User: What is the target, and where is its site?

Advisor: It is an aspartyl protease family protein from a candidate division Zixibacteria bacterium, possibly just one domain. The site spans helices, strands and loops, mixing hydrophobic patches with charged residues.

User: Here is the target: MGQVKVKIDVVNWADMQLSAKGYIPSDKIRRLELDALVDTGAASLNLPVSVIEKLGLIKADERIIRTANGTVTRKVYAGAWVTILGRSHIFGVVELPDDCPPLIGVVVLEELDLVPNPTKETLEPNPAHGGEWTSYAY

And here is the starting 80-residue minibinder: LSSRGSKLEDRPLTREEKEETRKMMKYAYRLFDEYVETGDDSILDKLEELIEIAYNLQLYNLLVVVLAVVEAIKEIREAQ

Backbone model:
């Protein structure tokens, strides 16, 4: 019940670069706005397979994941440009079944310097850093 | 039976690892700009070196960036 949810923008980074260099028009950049759950038990950004397919992300690797029912192998994808609360960075994505919501893991939170507030059920800029953060936009 | 799949885990990095990753990400972005300007296929060899470094140092975020750059270059080459 006390979930931390956040709206995220996810863009195909390669499409973004091709558009910036004039190879494709900006309306061909694959992107989605998603509602995601913060899950501090996860390391990575995790997205449902159908979302990954709509974004056109490319398989980069496979990962062995430990679950409550044993281990599974999940595909890992490259090139997700993610924006949360005006902070952006490139991340890899671990696939999820389509009946799972998108998940925001600790690596994403640390890179964007965001902190969950369980009392307010919000994701916030890290107050210990005065709200300062530098984007590596490209 | 055990495997080496855990070599590629996304994990929180130390400050030193973050700093090294960011330097190498900047280099990967500069290689992309150089490829766009010159079309020099030797850029792919330098990106391959970065892939090898990412695996050797277990820097998952670097690997992700470098693979995304390679994909963008492949799409440029296919469009031409």
């Amino acid at each position: 019940m006390g979930q931390v949810k956040v709206k995220i923008d996810v863009v195909n980074w390669a499409d973004m670069q091709l558009s910036a260099k004039g190879y494709i028009p900006s309306d061909k950049i694959r992107r989605l706005e998603l509602d995601a759950l913060v899950d501090t038990g996860a390391a990575s950004l995790n997205l449902p397979v159908s979302v990954i397919e709509k974004l056109g992300l490319i398989k980069a690797d496979e990962r062995i994941i430990r679950t409550a029912n044993g281990t599974v192998t999940r595909k890992v994808y490259a090139g997700a440009w993610v924006t949360i609360l005006g902070r952006s960075h490139i991340f890899g994505v671990v696939e999820l079944p389509d009946d799972c919501p998108p998940l925001i893991g600790v690596v994403v939170l640390e890179e964007l310097d965001l902190v969950p507030n369980p009392t307010k059920e919000t994701l916030e800029p890290n107050p210990a850093h005065g709200g300062e953060w530098t984007s590596y936009a490209y | 039976l055990s495997s080496r799949g855990s070599k590629l885990e996304d994990r929180p990095l130390t400050r030193e690892e973050k700093e090294e990753t960011r330097k190498m990400m900047k280099y990967a972005y500069r290689l992309f700009d150089e490829y766009v300007e010159t079309g020099d296929d030797s850029i792919l060899d330098k990106l391959e070196e970065l892939i090898e470094i990412a695996y050797n140092l277990q820097l998952y975020n670097l690997l992700v960036v470098v693979l995304a750059v390679v994909e963008a270059i492949k799409e440029i080459r296919e469009a031409q």

What kind of evidence is there?

Advisor: Every structure and binding effect described here is computed, not measured. Each round makes substitutions in the binder and is compared with the running best, initially your sequence.

User: Binder Asp33 forms a salt bridge with target Lys21 and a hydrogen bond to Tyr138. What's the verdict on glutamine in its place?

Advisor: Unfavorable: much weaker predicted binding, so Asp33 stays. No reliable pose emerges, leaving the new contacts unknown, but losing the charge opposite Lys21 is a plausible cause.

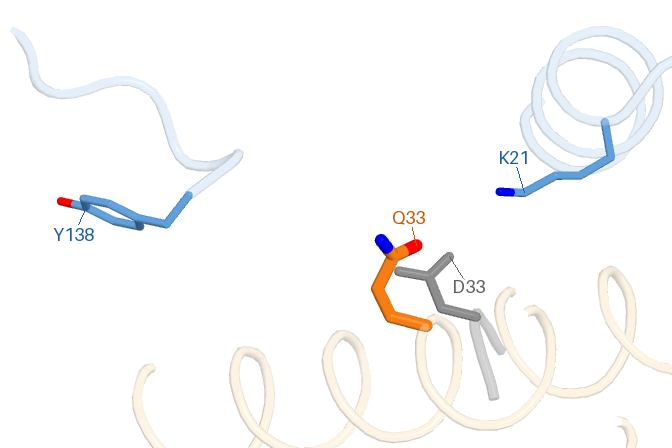
Glutamine in place of Asp33 near target Lys21 and Tyr138, with the old side chain gray, the new one orange and target residues blue. Each close-up shows one of several predicted models, with close polar atoms joined by dashes; the text follows the consensus of the predictions, so the two can differ.

User: Glu9 grazes target Arg63, while Arg22 pairs with target Glu111 and rests on Tyr136. Does binding survive leucine in place of Glu9 plus threonine in place of Arg22?

Advisor: No, it weakens in the prediction, and both are dropped. Leu9 has no stable contact, and Thr22 keeps only Tyr136. The paired substitutions leave the blame unassigned.

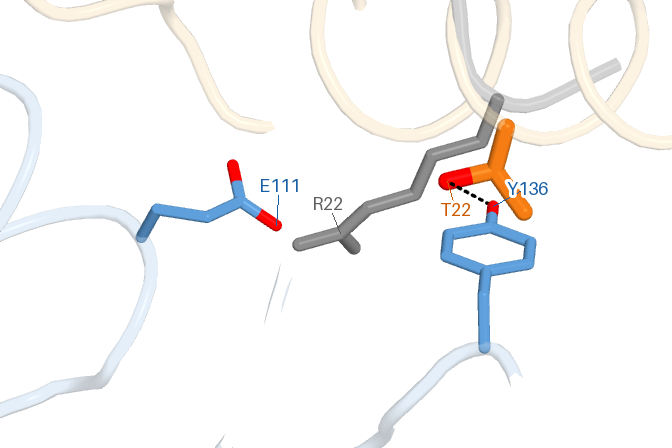
Threonine in place of Arg22, with target Glu111 and Tyr136.

User: Asn61, in the binder's third helix, only brushes target Val107. Would glutamine there make the binder better?

Advisor: Probably, yes: predicted binding improves greatly, making this the running best. Gln61 packs against Val107, presumably thanks to its extra methylene, although binder Val64 loses target Phe91.

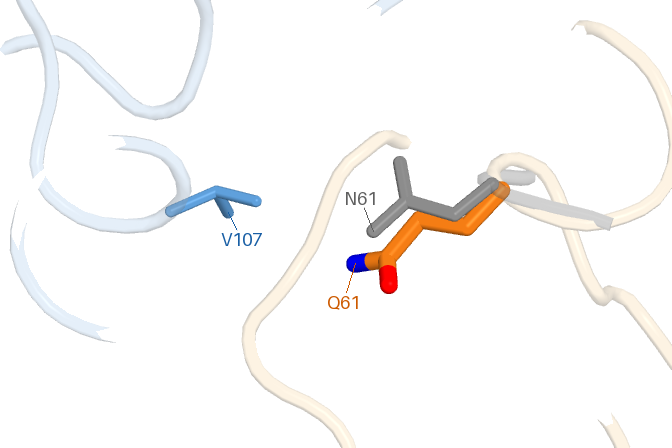
Glutamine in place of Asn61, with target Val107.

User: Loop residue Asp10 hydrogen-bonds to target Ser44 and lies against it and Val107. What would you expect glutamate there to do to binding?

Advisor: Probably weaken it, so Asp10 remains. Glu10 makes the same contacts, so they don't explain the loss.

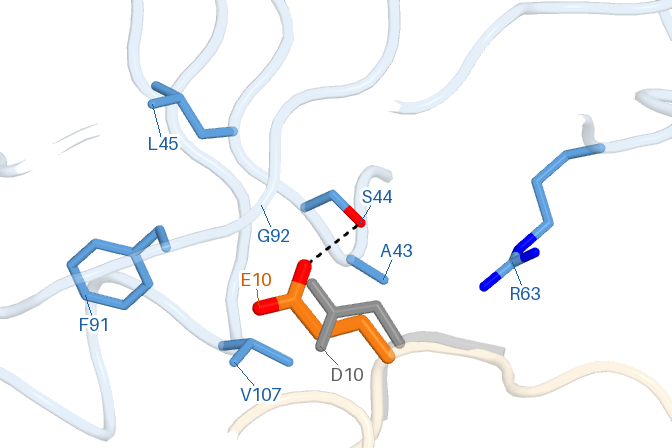
Glutamate in place of Asp10, with target residues including Ser44 and Val107.

User: Pro12, in the same loop, sits on target Val106 and Val107. Is binding impaired by alanine in its place?

Advisor: Yes, severely in the prediction, and proline is retained. Ala12 merely skims target Val107 and Glu110, though binder Val64 regains Phe91. The proline ring likely both covers the valines and stiffens the loop.

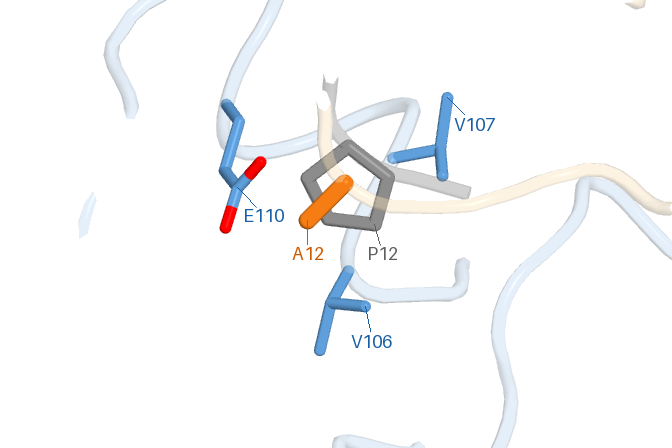
Alanine in place of Pro12, with target Val106, Val107 and Glu110.

User: Glu75, in the third helix, touches target Leu18 and sits near the similarly charged Asp15. What's the verdict on arginine there?

Advisor: Favorable: stronger predicted binding, and a new running best. Arg75 keeps Leu18 and forms a salt bridge with Asp15. Turning repulsion into attraction apparently outweighs having target Arg30 nearby.

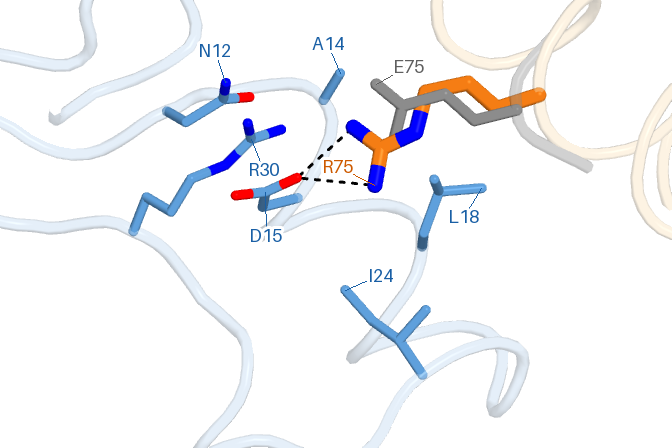
Arginine in place of Glu75, with target residues including Asp15, Leu18 and Arg30.

User: Loop residue Gly5 hardly meets target Asp61 and Glu62. Does binding survive valine in its place?

Advisor: Yes, predicted binding is essentially unchanged, so the running best stands. Val5 finds no lasting contact, suggesting a peripheral position.

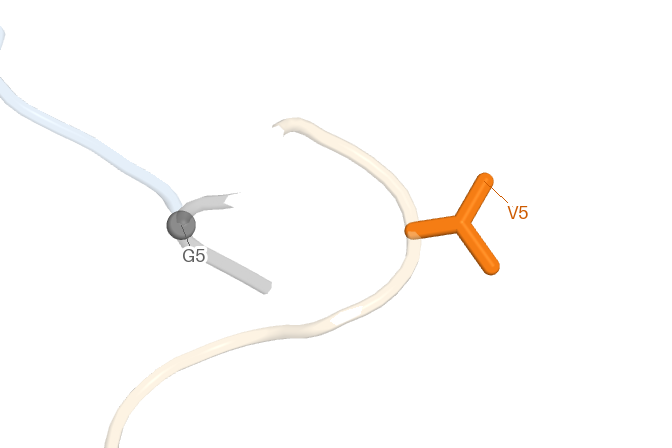
Valine in place of Gly5, with the old binder laid onto the new pose and no target residue close enough to draw.

User: Neighboring Ser6 grazes target Glu62. Would alanine there make the binder better?

Advisor: Probably not; predicted binding looks about the same, and serine stays. Ala6 makes no steady contact, while binder Lys7 gains a hydrogen bond to the Glu62 backbone. The serine hydroxyl seems dispensable.

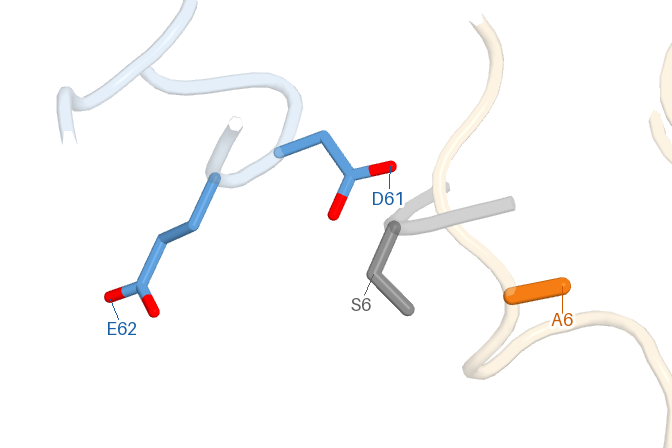
Alanine in place of Ser6, with target Asp61 and Glu62.

User: In the third helix, Val64 packs against target Ala78 and Gly92, and Leu67 against target Ala60. What do you expect from leucine in place of Val64 plus isoleucine in place of Leu67?

Advisor: Probably stronger binding, and both enter the running best. Leu64 covers target Val76 and Ala78, Ile67 keeps Ala60, and binder Tyr60 gains packing and a hydrogen bond with target Asp61. The pair may fit these hydrophobic strand residues more snugly, but neither earns credit alone.

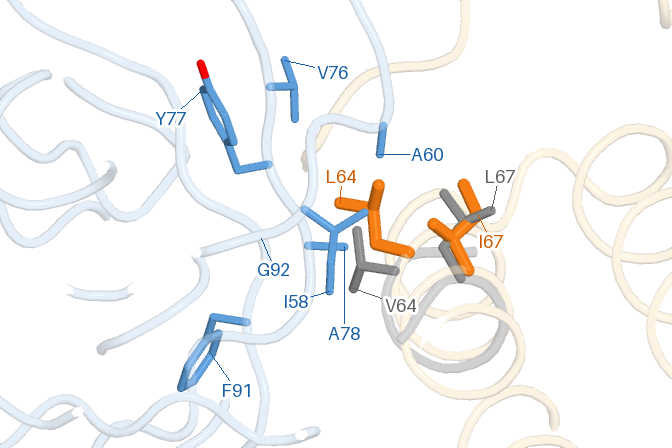
Leucine in place of Val64 and isoleucine in place of Leu67, with target residues including Ala60, Val76 and Ala78.

User: Arg22, in the first helix, still pairs with target Glu111 and rests on Tyr136. Is binding impaired by glutamate in its place?

Advisor: No, it's preserved in the prediction, though without a gain Arg22 stays. Glu22 keeps Tyr136 while facing a like charge at Glu111, and binder Glu9 gains a salt bridge with target Arg63. The original bridge thus looks nonessential, or the new one compensates.

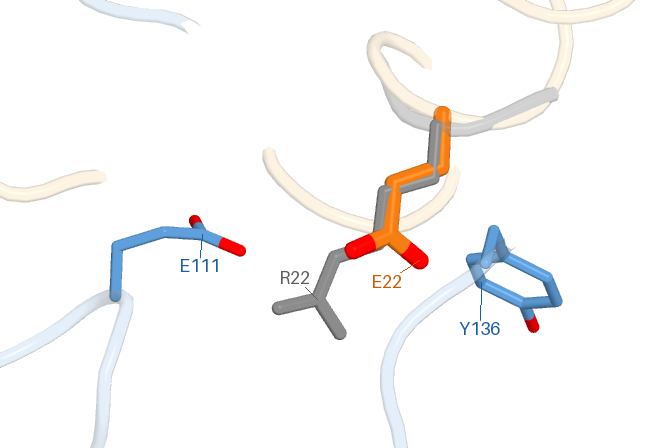
Glutamate in place of Arg22, with target Glu111 and Tyr136.

User: Phe32, also in the first helix, lies against target Gln17 and Lys21. What's the verdict on glutamine there?

Advisor: Unfavorable: weaker predicted binding, so it is discarded. Gln32 keeps only Lys21, and binder Asp33 loses its hydrogen bond to target Tyr138. The broad ring probably covers this surface better and steadies its neighbor.

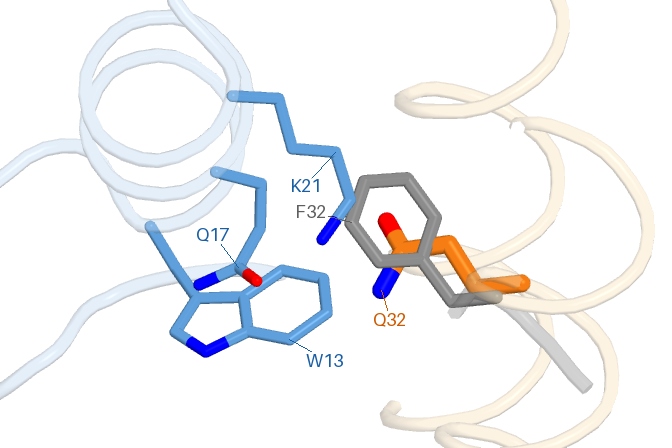
Glutamine in place of Phe32, with target Trp13, Gln17 and Lys21.

User: Binder Tyr60 hydrogen-bonds to target Asp61 and packs against it, Arg63 and Val76. Does binding survive aspartate in its place?

Advisor: No, it is predicted to weaken, and tyrosine stays. Asp60 makes only a salt bridge with Arg63. In the binder's loop, Lys7 gains contacts, but Leu8 loses its backbone hydrogen bond and Asp10 its packing. A charge pair seems a poor trade for the ring.

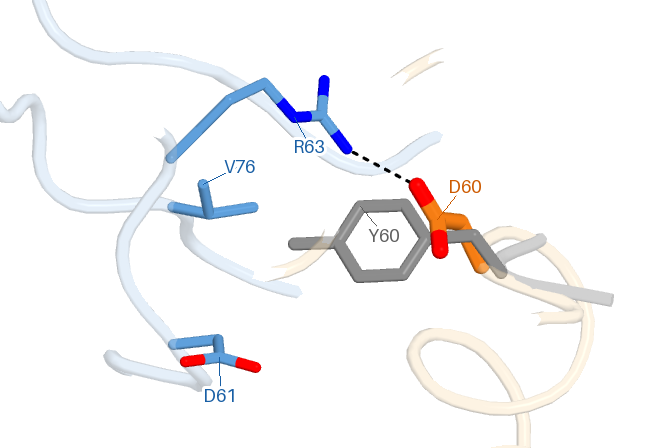
Aspartate in place of Tyr60, with target Asp61, Arg63 and Val76.

User: Lys18, in the binder's first helix, just reaches target Glu110 and Glu111. Would arginine there make the binder better?

Advisor: Probably not; predicted binding looks unchanged, so lysine remains. Arg18 does form a salt bridge with Glu111, but lysine may already supply similar attraction.

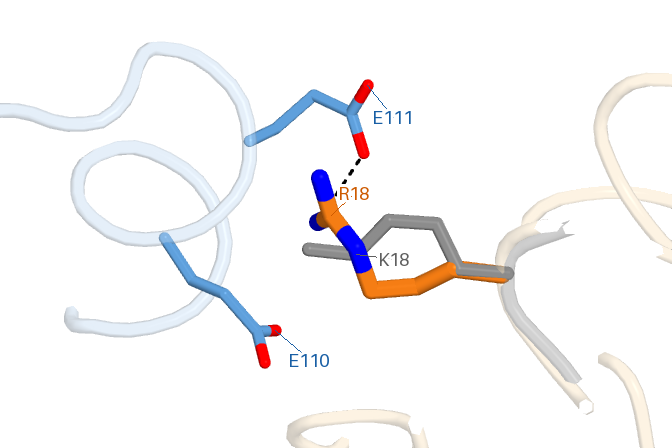
Arginine in place of Lys18, with target Glu110 and Glu111.

User: What would you expect from isoleucine in place of that same Lys18, beside the two glutamates?

Advisor: Probably weaker binding, so it isn't adopted. Ile18 has no stable contact. Binder Gln61 gains contacts with target Gly92 and Val107, but binder Leu8 loses its backbone hydrogen bond and Pro12 slips off target Val106. Together with the arginine result, this suggests a positive charge suits this acidic spot.

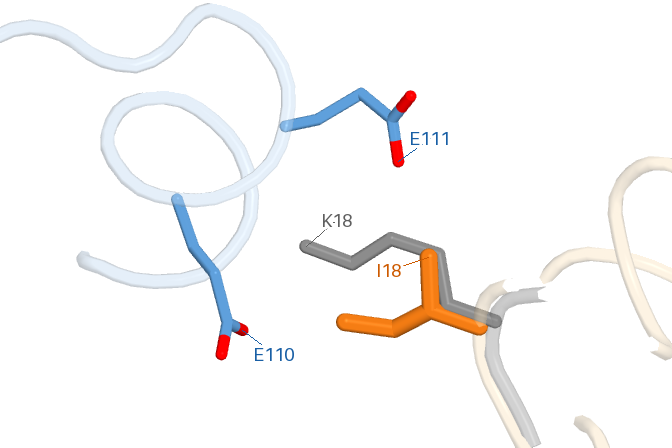
Isoleucine in place of Lys18, with target Glu110 and Glu111.

User: Binder Leu64 covers target Val76 and Ala78. Is binding impaired by alanine in its place?

Advisor: Yes, impaired in the prediction, so leucine stays. Ala64 only skims target Ala78, Gly79, Phe91 and Gly92. Binder Gln61 and Ile67 gain packing, but Tyr60 loses target Asp61. A methyl group is probably too small to fill the space.

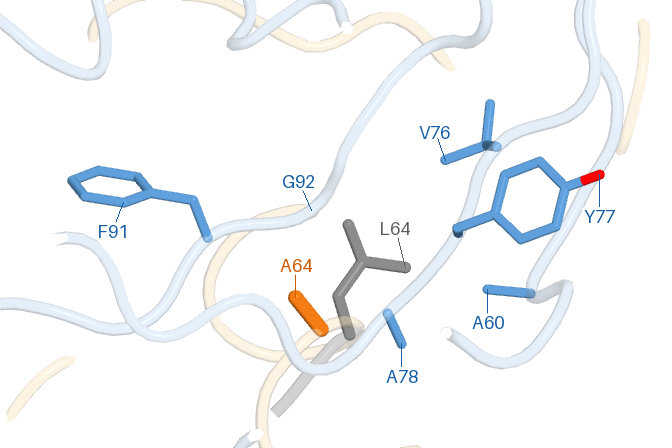
Alanine in place of Leu64, with target residues including Val76, Ala78, Phe91 and Gly92.

User: Asp10 still hydrogen-bonds to target Ser44 and lies against it and Val107. What's the verdict on serine there?

Advisor: Indifferent: no real predicted change, and Asp10 is kept. The pose shifts, with Ser10 touching only Val107 and binder Glu9 taking over hydrogen bonding to Ser44, amid other gains and losses. Given the glutamate result, shortness may matter more here than charge.

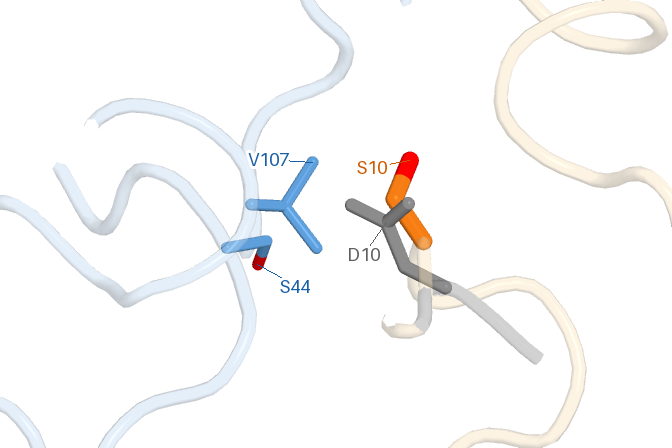
Serine in place of Asp10, with target Ser44 and Val107.

User: Leu8 makes a backbone hydrogen bond to target Arg63, and Ala72 grazes target Trp13, Ala14 and Leu18. Does binding survive alanine in place of Leu8 plus leucine in place of Ala72?

Advisor: No, it weakens in the prediction, and neither is carried forward. Ala8 loses steady contact. Leu72 packs against all three residues and Gln17, but binder Arg75 loses target Asp15 and Leu18. Loop loosening or crowding could be responsible; this pair cannot separate them.

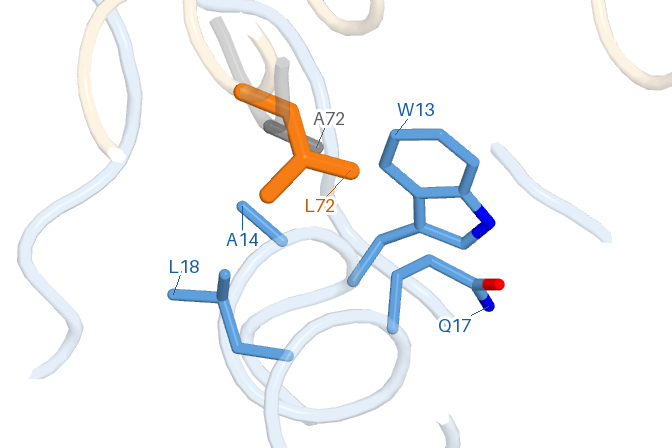
Leucine in place of Ala72, with target Trp13, Ala14, Gln17 and Leu18.

User: Which design is best overall, and what does this target want?

Advisor: The best carries Gln61, Leu64, Ile67 and Arg75. It has a confidently modelled interface and far better predicted binding than the start.

Its sequence is: LSSRGSKLEDRPLTREEKEETRKMMKYAYRLFDEYVETGDDSILDKLEELIEIAYNLQLYQLLLVVIAVVEAIKRIREAQ

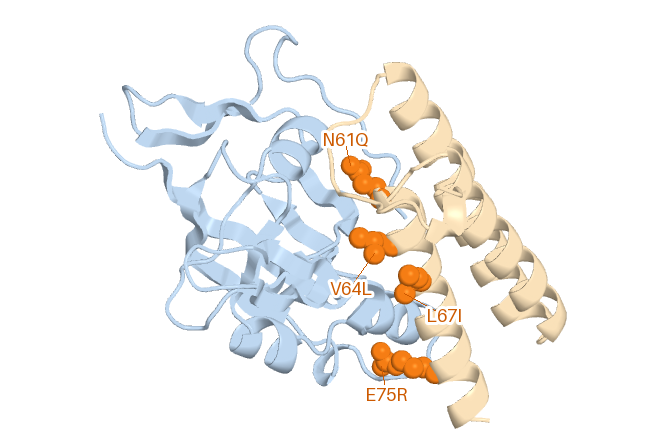
The whole final complex, with the target pale blue, the binder pale orange and side chains that differ from the start as orange spheres.

The predictions favor an acid at binder position 33 facing target Lys21, arginine at 75 facing Asp15, and a positive charge at 18 near Glu110 and Glu111. They favor proline at 12, a short side chain at 10, aromatic rings at 32 and 60, and leucine at 64 alongside isoleucine at 67. Glutamine beats asparagine at 61, although its Val107 contact does not persist in the final model. Binder Tyr29, Ala68 and Val69 cover target Trp13, but go untested.

Positions 5, 6 and 22 look more tolerant. The predictions argue against neutralizing Asp33, lengthening Asp10, making Lys18 hydrophobic, or shrinking the side chains at 12, 32, 60 and 64, even in exchange for a salt bridge.